# Fitting a helical minibinder to a DUF3221 protein

How can a set of helices grip a surface made largely of loops and strands? This site, on a DUF3221 domain-containing protein from Bacillales, mixes nonpolar rings with charged side chains and exposed backbone. A binder has to cover the nonpolar parts while supplying partners for any polar groups it takes away from water.

Target sequence: MSKEPIGTADAEGYIIDKTENSLTIVWYVQQKDVTTKTKKEILDIAKPNALTASYSETNNFEIGDSVLIWTTGKYDDSNPRQGAATKVTLVSKADES

Starting minibinder, 74 residues: QSLSLEEIIAKYQPRVLALDEDAFYELVRALNAYRERNRVSASEMRRIEREYAQLPRELRRVDRLLRARRRAAQ

Every structure here, and every gain, loss or lack of change in binding, is a computational estimate rather than a measurement. Each step makes swaps in the baseline, meaning the best binder so far.

## 1. Met45Ile + Leu59Met

Might the Met45Ile + Leu59Met variant be expected to bind the target more poorly?

Yes, poorer binding is expected, and the starting design remains the baseline. Binder position 45, in helix 3, has no lasting target contact before or after. In helix 4, Met59 lies against target Tyr28 as leucine does. Elsewhere, binder Arg29 loses its hydrogen bonds to the backbone of target Tyr28 and Ile45, and its packing against the latter. That indirect loss may matter, since the contacts at the swapped positions offer no explanation.

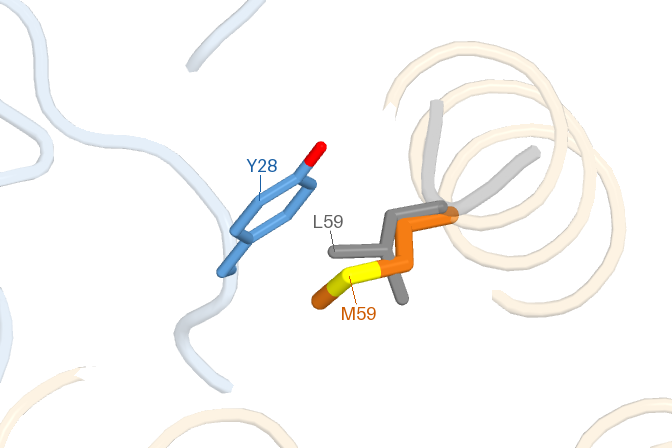
Leu59Met beside target Tyr28, with the old side chain gray, the new one orange and the target blue. Throughout, dashed lines are the polar contacts of just the one model drawn; the text goes by what most predictions agree on, which may be fewer bonds.

## 2. Ala42Pro + Pro56Thr + Glu58Leu

What is the likely effect of Ala42Pro + Pro56Thr + Glu58Leu?

A gain in binding is predicted, and all three swaps enter the baseline. In helix 3, Pro42 rests against target Asp77 and Ser78, where alanine has no steady contact. In helix 4, position 56 still only grazes target Tyr28, and position 58 stays out of contact.

Binder Ser43 gains a hydrogen bond from its backbone to target Asp77, while binder Met45 and Arg46 settle against target Pro48 and Tyr75, respectively. The rigid proline may help seat helix 3, outweighing the same Arg29 losses as in step 1, but its share cannot be separated.

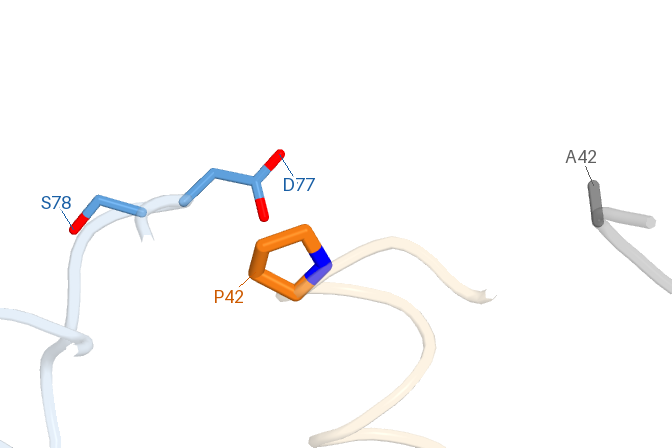
Ala42Pro near target Asp77 and Ser78, with the old binder laid onto the new pose.

## 3. Arg35Tyr + Leu59Met

Does the Arg35Tyr + Leu59Met variant bind less or more avidly than the baseline?

More avidly, by prediction, so both swaps are kept. In helix 2, Tyr35 only brushes target Pro48, which arginine leans on, and Met59 preserves the contact with target Tyr28. Binder Pro42 leaves target Ser78, and binder Arg46 loses a hydrogen bond to the backbone of target Asp76. These contacts do not explain the gain.

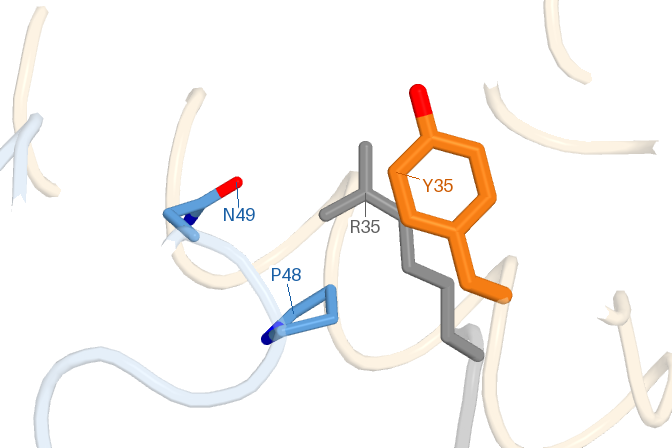
Arg35Tyr beside target Pro48 and Asn49.

## 4. Met45Ile + Glu49Phe + Arg60Gln

Might Met45Ile + Glu49Phe + Arg60Gln weaken binding?

Yes, much poorer binding is expected, and the baseline stands. Binder Ile45 still meets target Pro48. However, Phe49 in helix 3 gives up glutamate's salt bridge to target Arg81, and Gln60 in helix 4 lacks arginine's hydrogen bond to the backbone of target Ala9. Binder Asn32 gains a bond to the backbone of target Ile45, but packing thins at target Pro48, Tyr75 and Glu12. Removing charged side chains from their polar partners is a plausible cause.

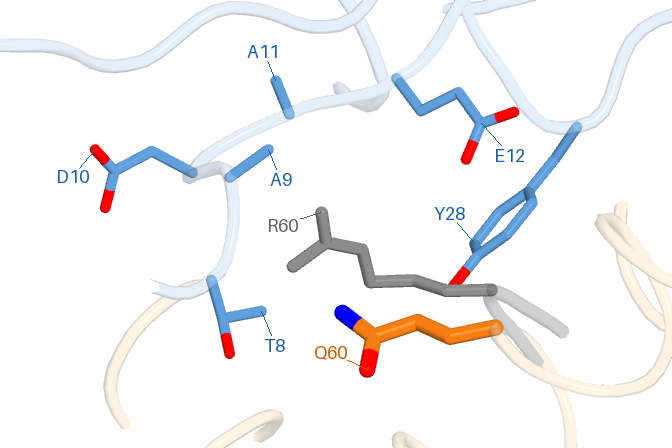
Arg60Gln with target Thr8 through Glu12 and Tyr28.

## 5. Tyr25Phe + Asp63Leu

What is Tyr25Phe + Asp63Leu likely to do?

A large loss of binding is predicted, so neither swap stays. In helix 2, Phe25 keeps tyrosine's contacts with target Val29 and Gln30. In helix 4, Leu63 still touches target Tyr28, but its nonpolar side chain cannot reproduce aspartate's hydrogen bond to that residue's backbone. Although binder Tyr35 gains contact with target Pro48, the helix 4 arginines lose packing against target Glu12 and Ser92, suggesting that this helix sits less well.

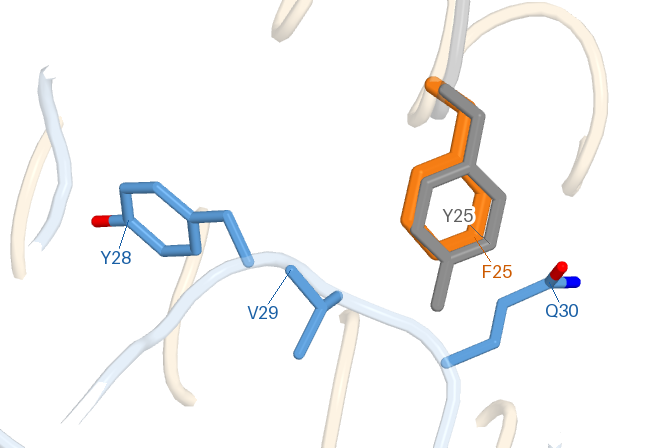
Tyr25Phe beside target Tyr28, Val29 and Gln30.

## 6. Asn32Asp + Asp63Arg

Would the Asn32Asp + Asp63Arg variant hold the target less or more avidly?

Far less avidly, as modelled, and it is dropped. No reliable bound arrangement emerges, so only the old contacts offer clues. Asn32, in helix 2, lies against target Pro48 and hydrogen-bonds to target Asn49 and the Lys47 backbone. Aspartate replaces its hydrogen-bond donor with a negative charge, while Arg63 brings bulk and a reversed charge to the position facing target Tyr28. Either could disrupt a close polar fit.

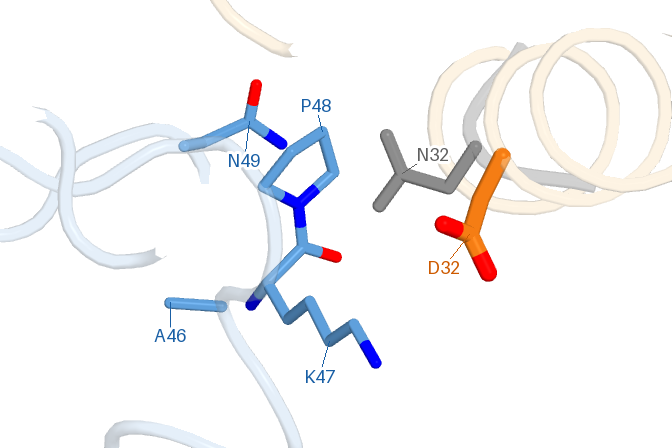
Asn32Asp near target Lys47, Pro48 and Asn49, with the variant laid onto the earlier design's pose.

## 7. Val28Gln + Pro42Lys + Arg60Lys

Should we expect poorer binding from Val28Gln + Pro42Lys + Arg60Lys?

Yes, predicted binding is far poorer, leaving the baseline unchanged. Binder Gln28, in helix 2, stays against target Tyr28 and adds a hydrogen bond to the backbone of target Ile45. Binder Lys42 still meets target Asp77, but Lys60 loses the bond to target Ala9 despite keeping the charge. Binder Asn32 also releases target Pro48 and Asn49, and binder Arg71 leaves target Ser92. The new hydrogen bond apparently cannot repay these losses.

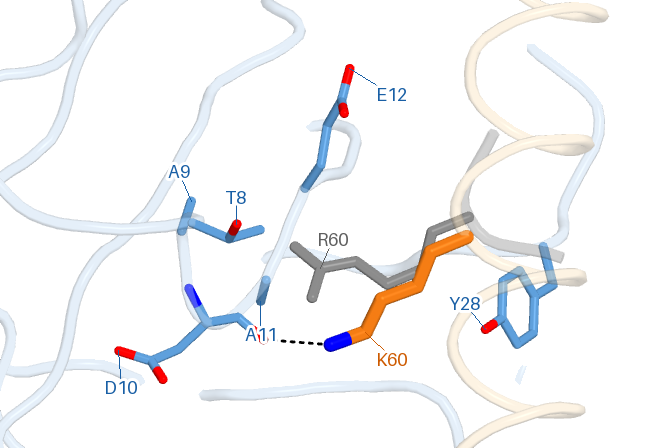
Arg60Lys near target Ala9, Asp10 and Tyr28.

## 8. Tyr25Gln + Asp63His

What effect is likely from Tyr25Gln + Asp63His?

A steep loss in computed binding, so both swaps are discarded. Gln25 merely skims target Tyr28, giving up the ring's contacts with target Val29 and Gln30. His63 touches target Tyr28 without bonding to its backbone. Binder Arg60 gains a bond to the backbone of target Asp10, but binder Arg67 loses its salt bridge to target Glu12, and Arg71 its contact with target Ser92. Lost packing and lost polar pairing probably both contribute.

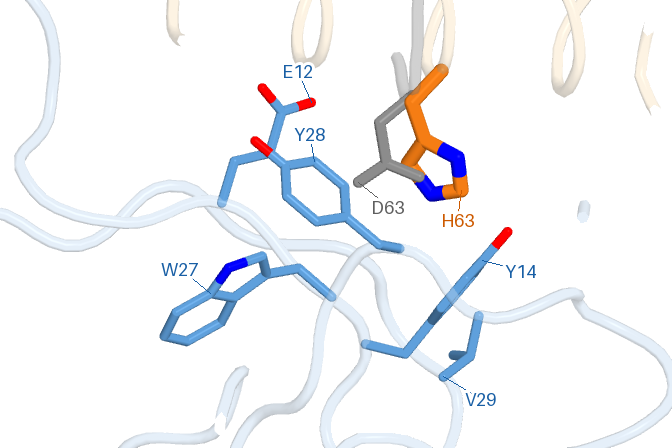
Asp63His with target Glu12, Tyr14 and Trp27 through Val29.

## 9. Ser43Arg + Met45Ile

Can you tell whether the Ser43Arg + Met45Ile variant binds less or more avidly?

More avidly, according to the prediction, and it becomes the baseline. In helix 3, Ser43 hardly reaches target Asp77 in the outgoing baseline, whereas Arg43 hydrogen-bonds to it. The bond uses the binder's backbone, so it is not the salt bridge the charges might suggest. Binder Ile45 maintains the nonpolar contact with target Pro48.

Binder Tyr35, Pro42 and Arg46 gain packing against target Pro48, Ser78 and Arg81, respectively, suggesting a snugger fit across this region. Both swaps rejected in step 1 are now present, so their effect seems to depend on the surrounding sequence.

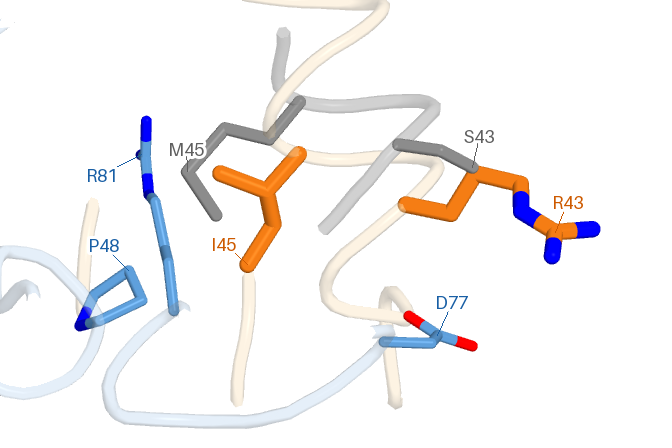
Ser43Arg + Met45Ile with target Pro48, Asp77 and Arg81.

## 10. Arg43Ala + Ile45Glu + Met59Leu

Might the Arg43Ala + Ile45Glu + Met59Leu variant bind more poorly?

Yes, much weaker binding is expected, and the baseline holds. Ala43 loses the backbone hydrogen bond to target Asp77, while Leu59 remains against target Tyr28. Glu45 still meets target Pro48, but pressing a charge against a nonpolar ring probably costs favorable contact with water. Binder Asn32 also slips off that ring, and binder Gln74 loses its hydrogen bond to target Gln31. No single swap can be blamed.

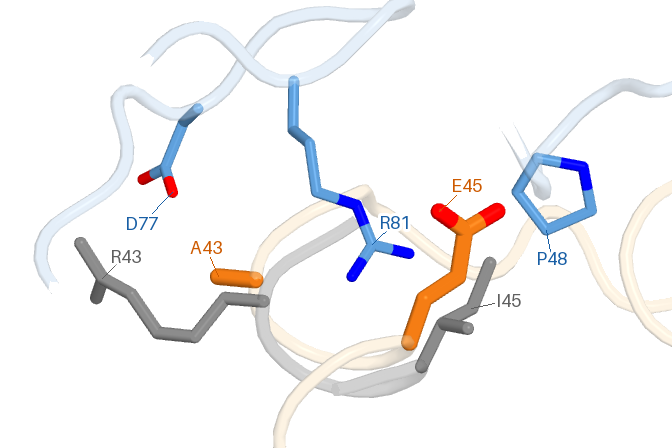
Arg43Ala + Ile45Glu with target Pro48, Asp77 and Arg81.

## 11. Tyr25His + Arg60Lys

What is the likely result of Tyr25His + Arg60Lys?

A loss in predicted binding, so the pair is set aside. The smaller ring of His25 reaches target Val29 and Gln30 but no longer Tyr28. Lys60 again misses the backbone of target Ala9. Arginine's longer side chain and broad hydrogen-bonding tip may suit that loop in a way that charge alone does not.

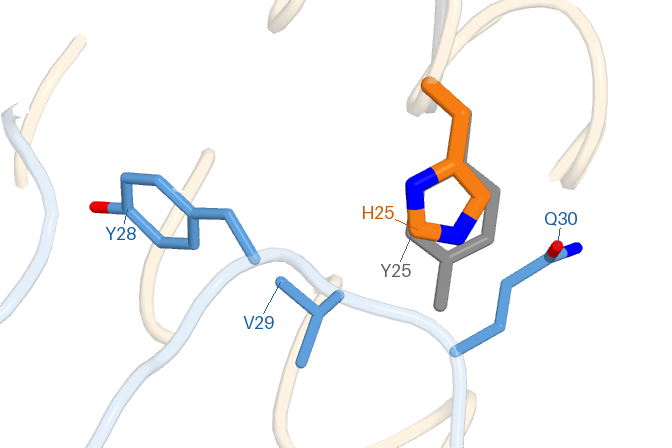
Tyr25His beside target Tyr28, Val29 and Gln30.

## 12. Ile45Leu + Arg60Phe

Does Ile45Leu + Arg60Phe make binding less or more avid?

Less avid, as computed, and neither swap is retained. Leu45 keeps the contact with target Pro48, though binder Arg46 comes away from target Arg81. Phe60 trades the hydrogen bond to target Ala9 for packing against target Ala11 and Glu12. That trade may be unfavorable, or leucine's different branching may unsettle helix 3.

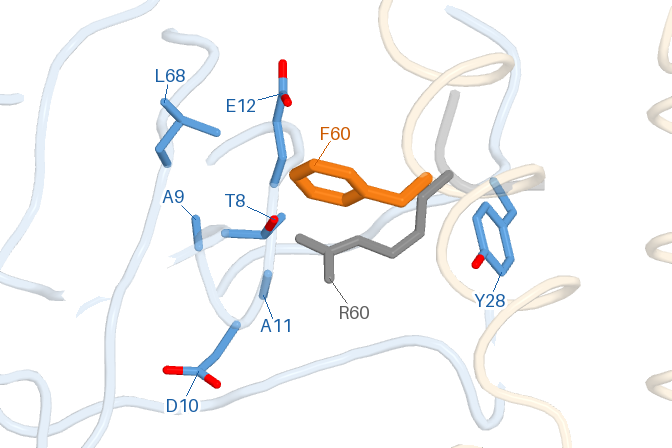
Arg60Phe near target Ala9, Ala11 and Glu12.

## 13. Phe24Met + Arg43Asn

Is poorer binding to be expected with Phe24Met + Arg43Asn?

Yes, far poorer binding is predicted, and the baseline stays. In helix 2, Met24 loses phenylalanine's contact with target Tyr28, and the binder shifts on the target. Asn43 keeps the backbone bond to target Asp77 and adds hydrogen bonds to target Arg81 and the Tyr75 backbone. Binder Ser41 and Arg46 gain hydrogen bonds too.

However, binder Tyr35 leaves target Pro48, and Pro42 moves from target Asp77 and Ser78 to Arg81. The extra polar contacts seem unable to replace the aromatic contact and the original seating.

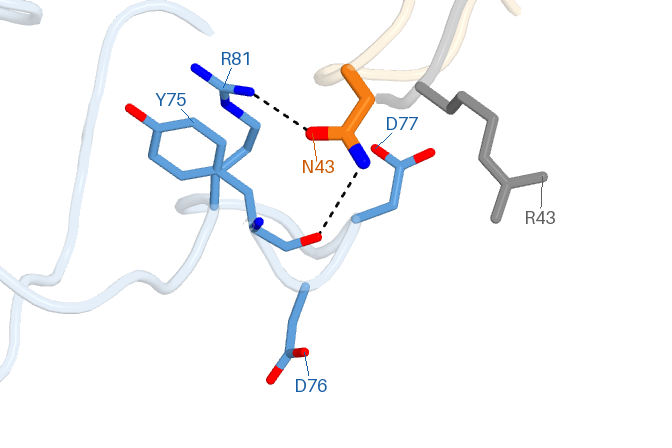
Arg43Asn with target Tyr75, Asp76, Asp77 and Arg81.

## 14. Arg60Phe + Arg64Asn

How is Arg60Phe + Arg64Asn likely to affect binding?

Modelled binding falls, so the baseline is unchanged. Phe60 again lies against target Ala11 and Glu12 instead of bonding to Ala9. A turn along helix 4, neutral Asn64 touches target Glu12 but cannot form arginine's salt bridge. Binder Gln74 also loses its bond to target Gln31. This acidic patch plausibly prefers positively charged hydrogen-bond donors.

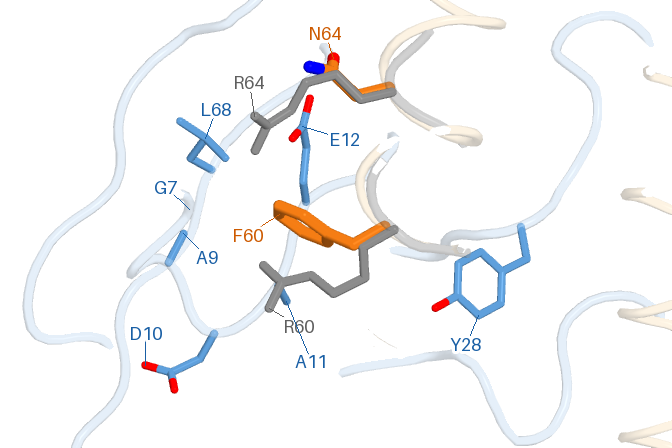
Arg60Phe + Arg64Asn near target Ala9, Asp10, Ala11 and Glu12.

## 15. Tyr25Phe + Arg60Gly

Would you say the Tyr25Phe + Arg60Gly variant binds less or more avidly?

Less avidly, by prediction, and it is not carried forward. Phe25 retains the packing against target Tyr28, Val29 and Gln30. Gly60, with no side chain, loses the bond to target Ala9 and may make helix 4 more flexible. The contacts point toward position 60, although a cost from removing tyrosine's hydroxyl cannot be excluded.

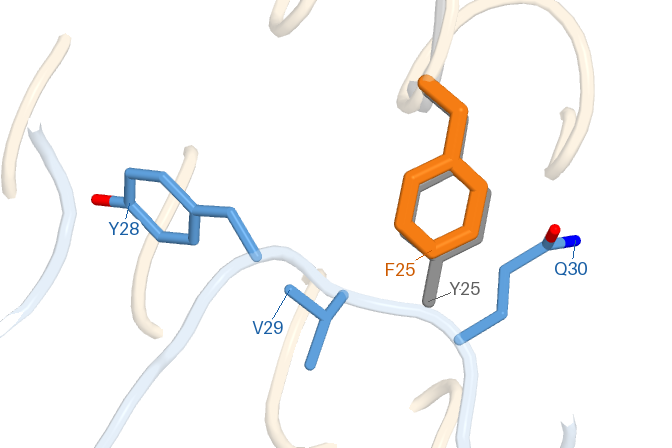
Tyr25Phe with target Tyr28, Val29 and Gln30.

## 16. Tyr25Arg + Arg46Ala + Asp63Leu

Might Tyr25Arg + Arg46Ala + Asp63Leu give poorer binding?

Yes, a large drop is expected, and the swaps are rejected. The variant cannot be placed on the target with confidence. It lacks the aromatic ring facing target Tyr28 through Gln30, the long helix 3 side chain lying against target Tyr75 and Arg81, and the carboxylate bonding to the target Tyr28 backbone. Disturbing helices 2, 3 and 4 together may leave too little to orient the binder.

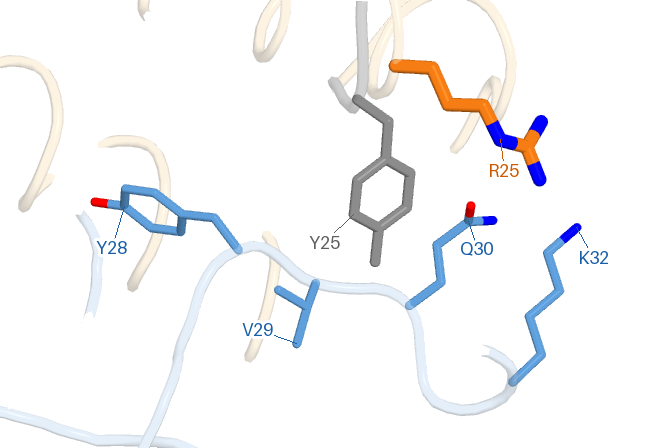
Tyr25Arg near target Tyr28, Val29 and Gln30, with the variant laid onto the earlier design's pose.

## 17. Glu21Thr + Thr56Leu

What is the likely effect of Glu21Thr + Thr56Leu?

A large predicted loss of binding, so the baseline remains. In helix 2, Thr21 gives up glutamate's faint contact with target Gln30, while position 56 only grazes target Tyr28 either way. These local changes explain little. Elsewhere, binder Asp63 loses its bond to the target Tyr28 backbone, and binder Pro42 and Arg64 lose packing against target Ser78 and Glu12, respectively, which suggests an indirect effect.

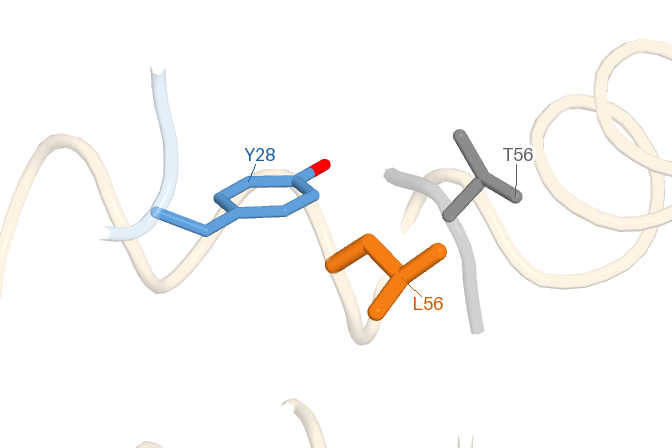
Thr56Leu beside target Tyr28.

## What this target wants from a binder

The best design comes from step 9 and carries Arg35Tyr + Ala42Pro + Ser43Arg + Met45Ile + Pro56Thr + Glu58Leu + Leu59Met. It is predicted to bind far better than the start, with a confidently modelled interface.

Final sequence: QSLSLEEIIAKYQPRVLALDEDAFYELVRALNAYYERNRVSPREIRRIEREYAQLTRLMRRVDRLLRARRRAAQ

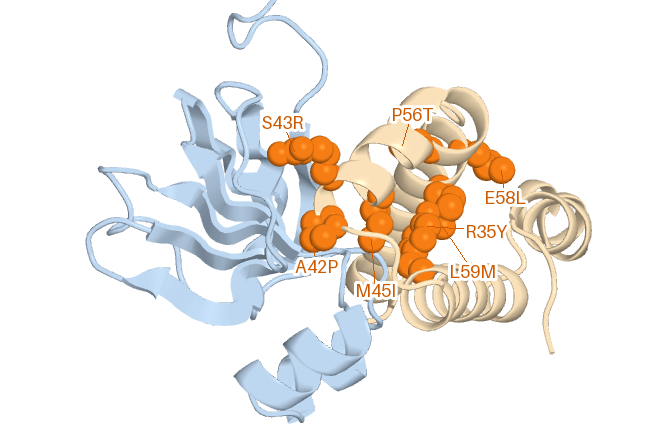
The final complex, with the target pale blue, the binder pale orange and side chains that differ from the start as orange spheres.

The predictions favor a nonpolar cradle for target Tyr28, built from binder Phe24, Tyr25, Val28 and Met59, with Asp63 bonding to the target backbone there. Along helix 4, they favor arginine at position 60 for the backbone of target Ala9, and at 64 and 67 for salt bridges to target Glu12.

Around target Pro48, the favored binder offers the ring of Tyr35, nonpolar Ile45 and the hydrogen-bonding amide of Asn32. Binder Pro42, the backbone of Arg43 and the long side chain of Arg46 engage the target loop from Tyr75 to Ser78, while acidic Glu49 pairs with target Arg81.

Because the swaps come in groups, these individual preferences are inferences. Taken together, the predictions argue against removing the aromatic rings at binder positions 24 and 25, placing a negative charge at 45, replacing Asp63, or exchanging Arg60 even for lysine. They favor preserving the fit of all the contacting helices over adding hydrogen bonds at its expense.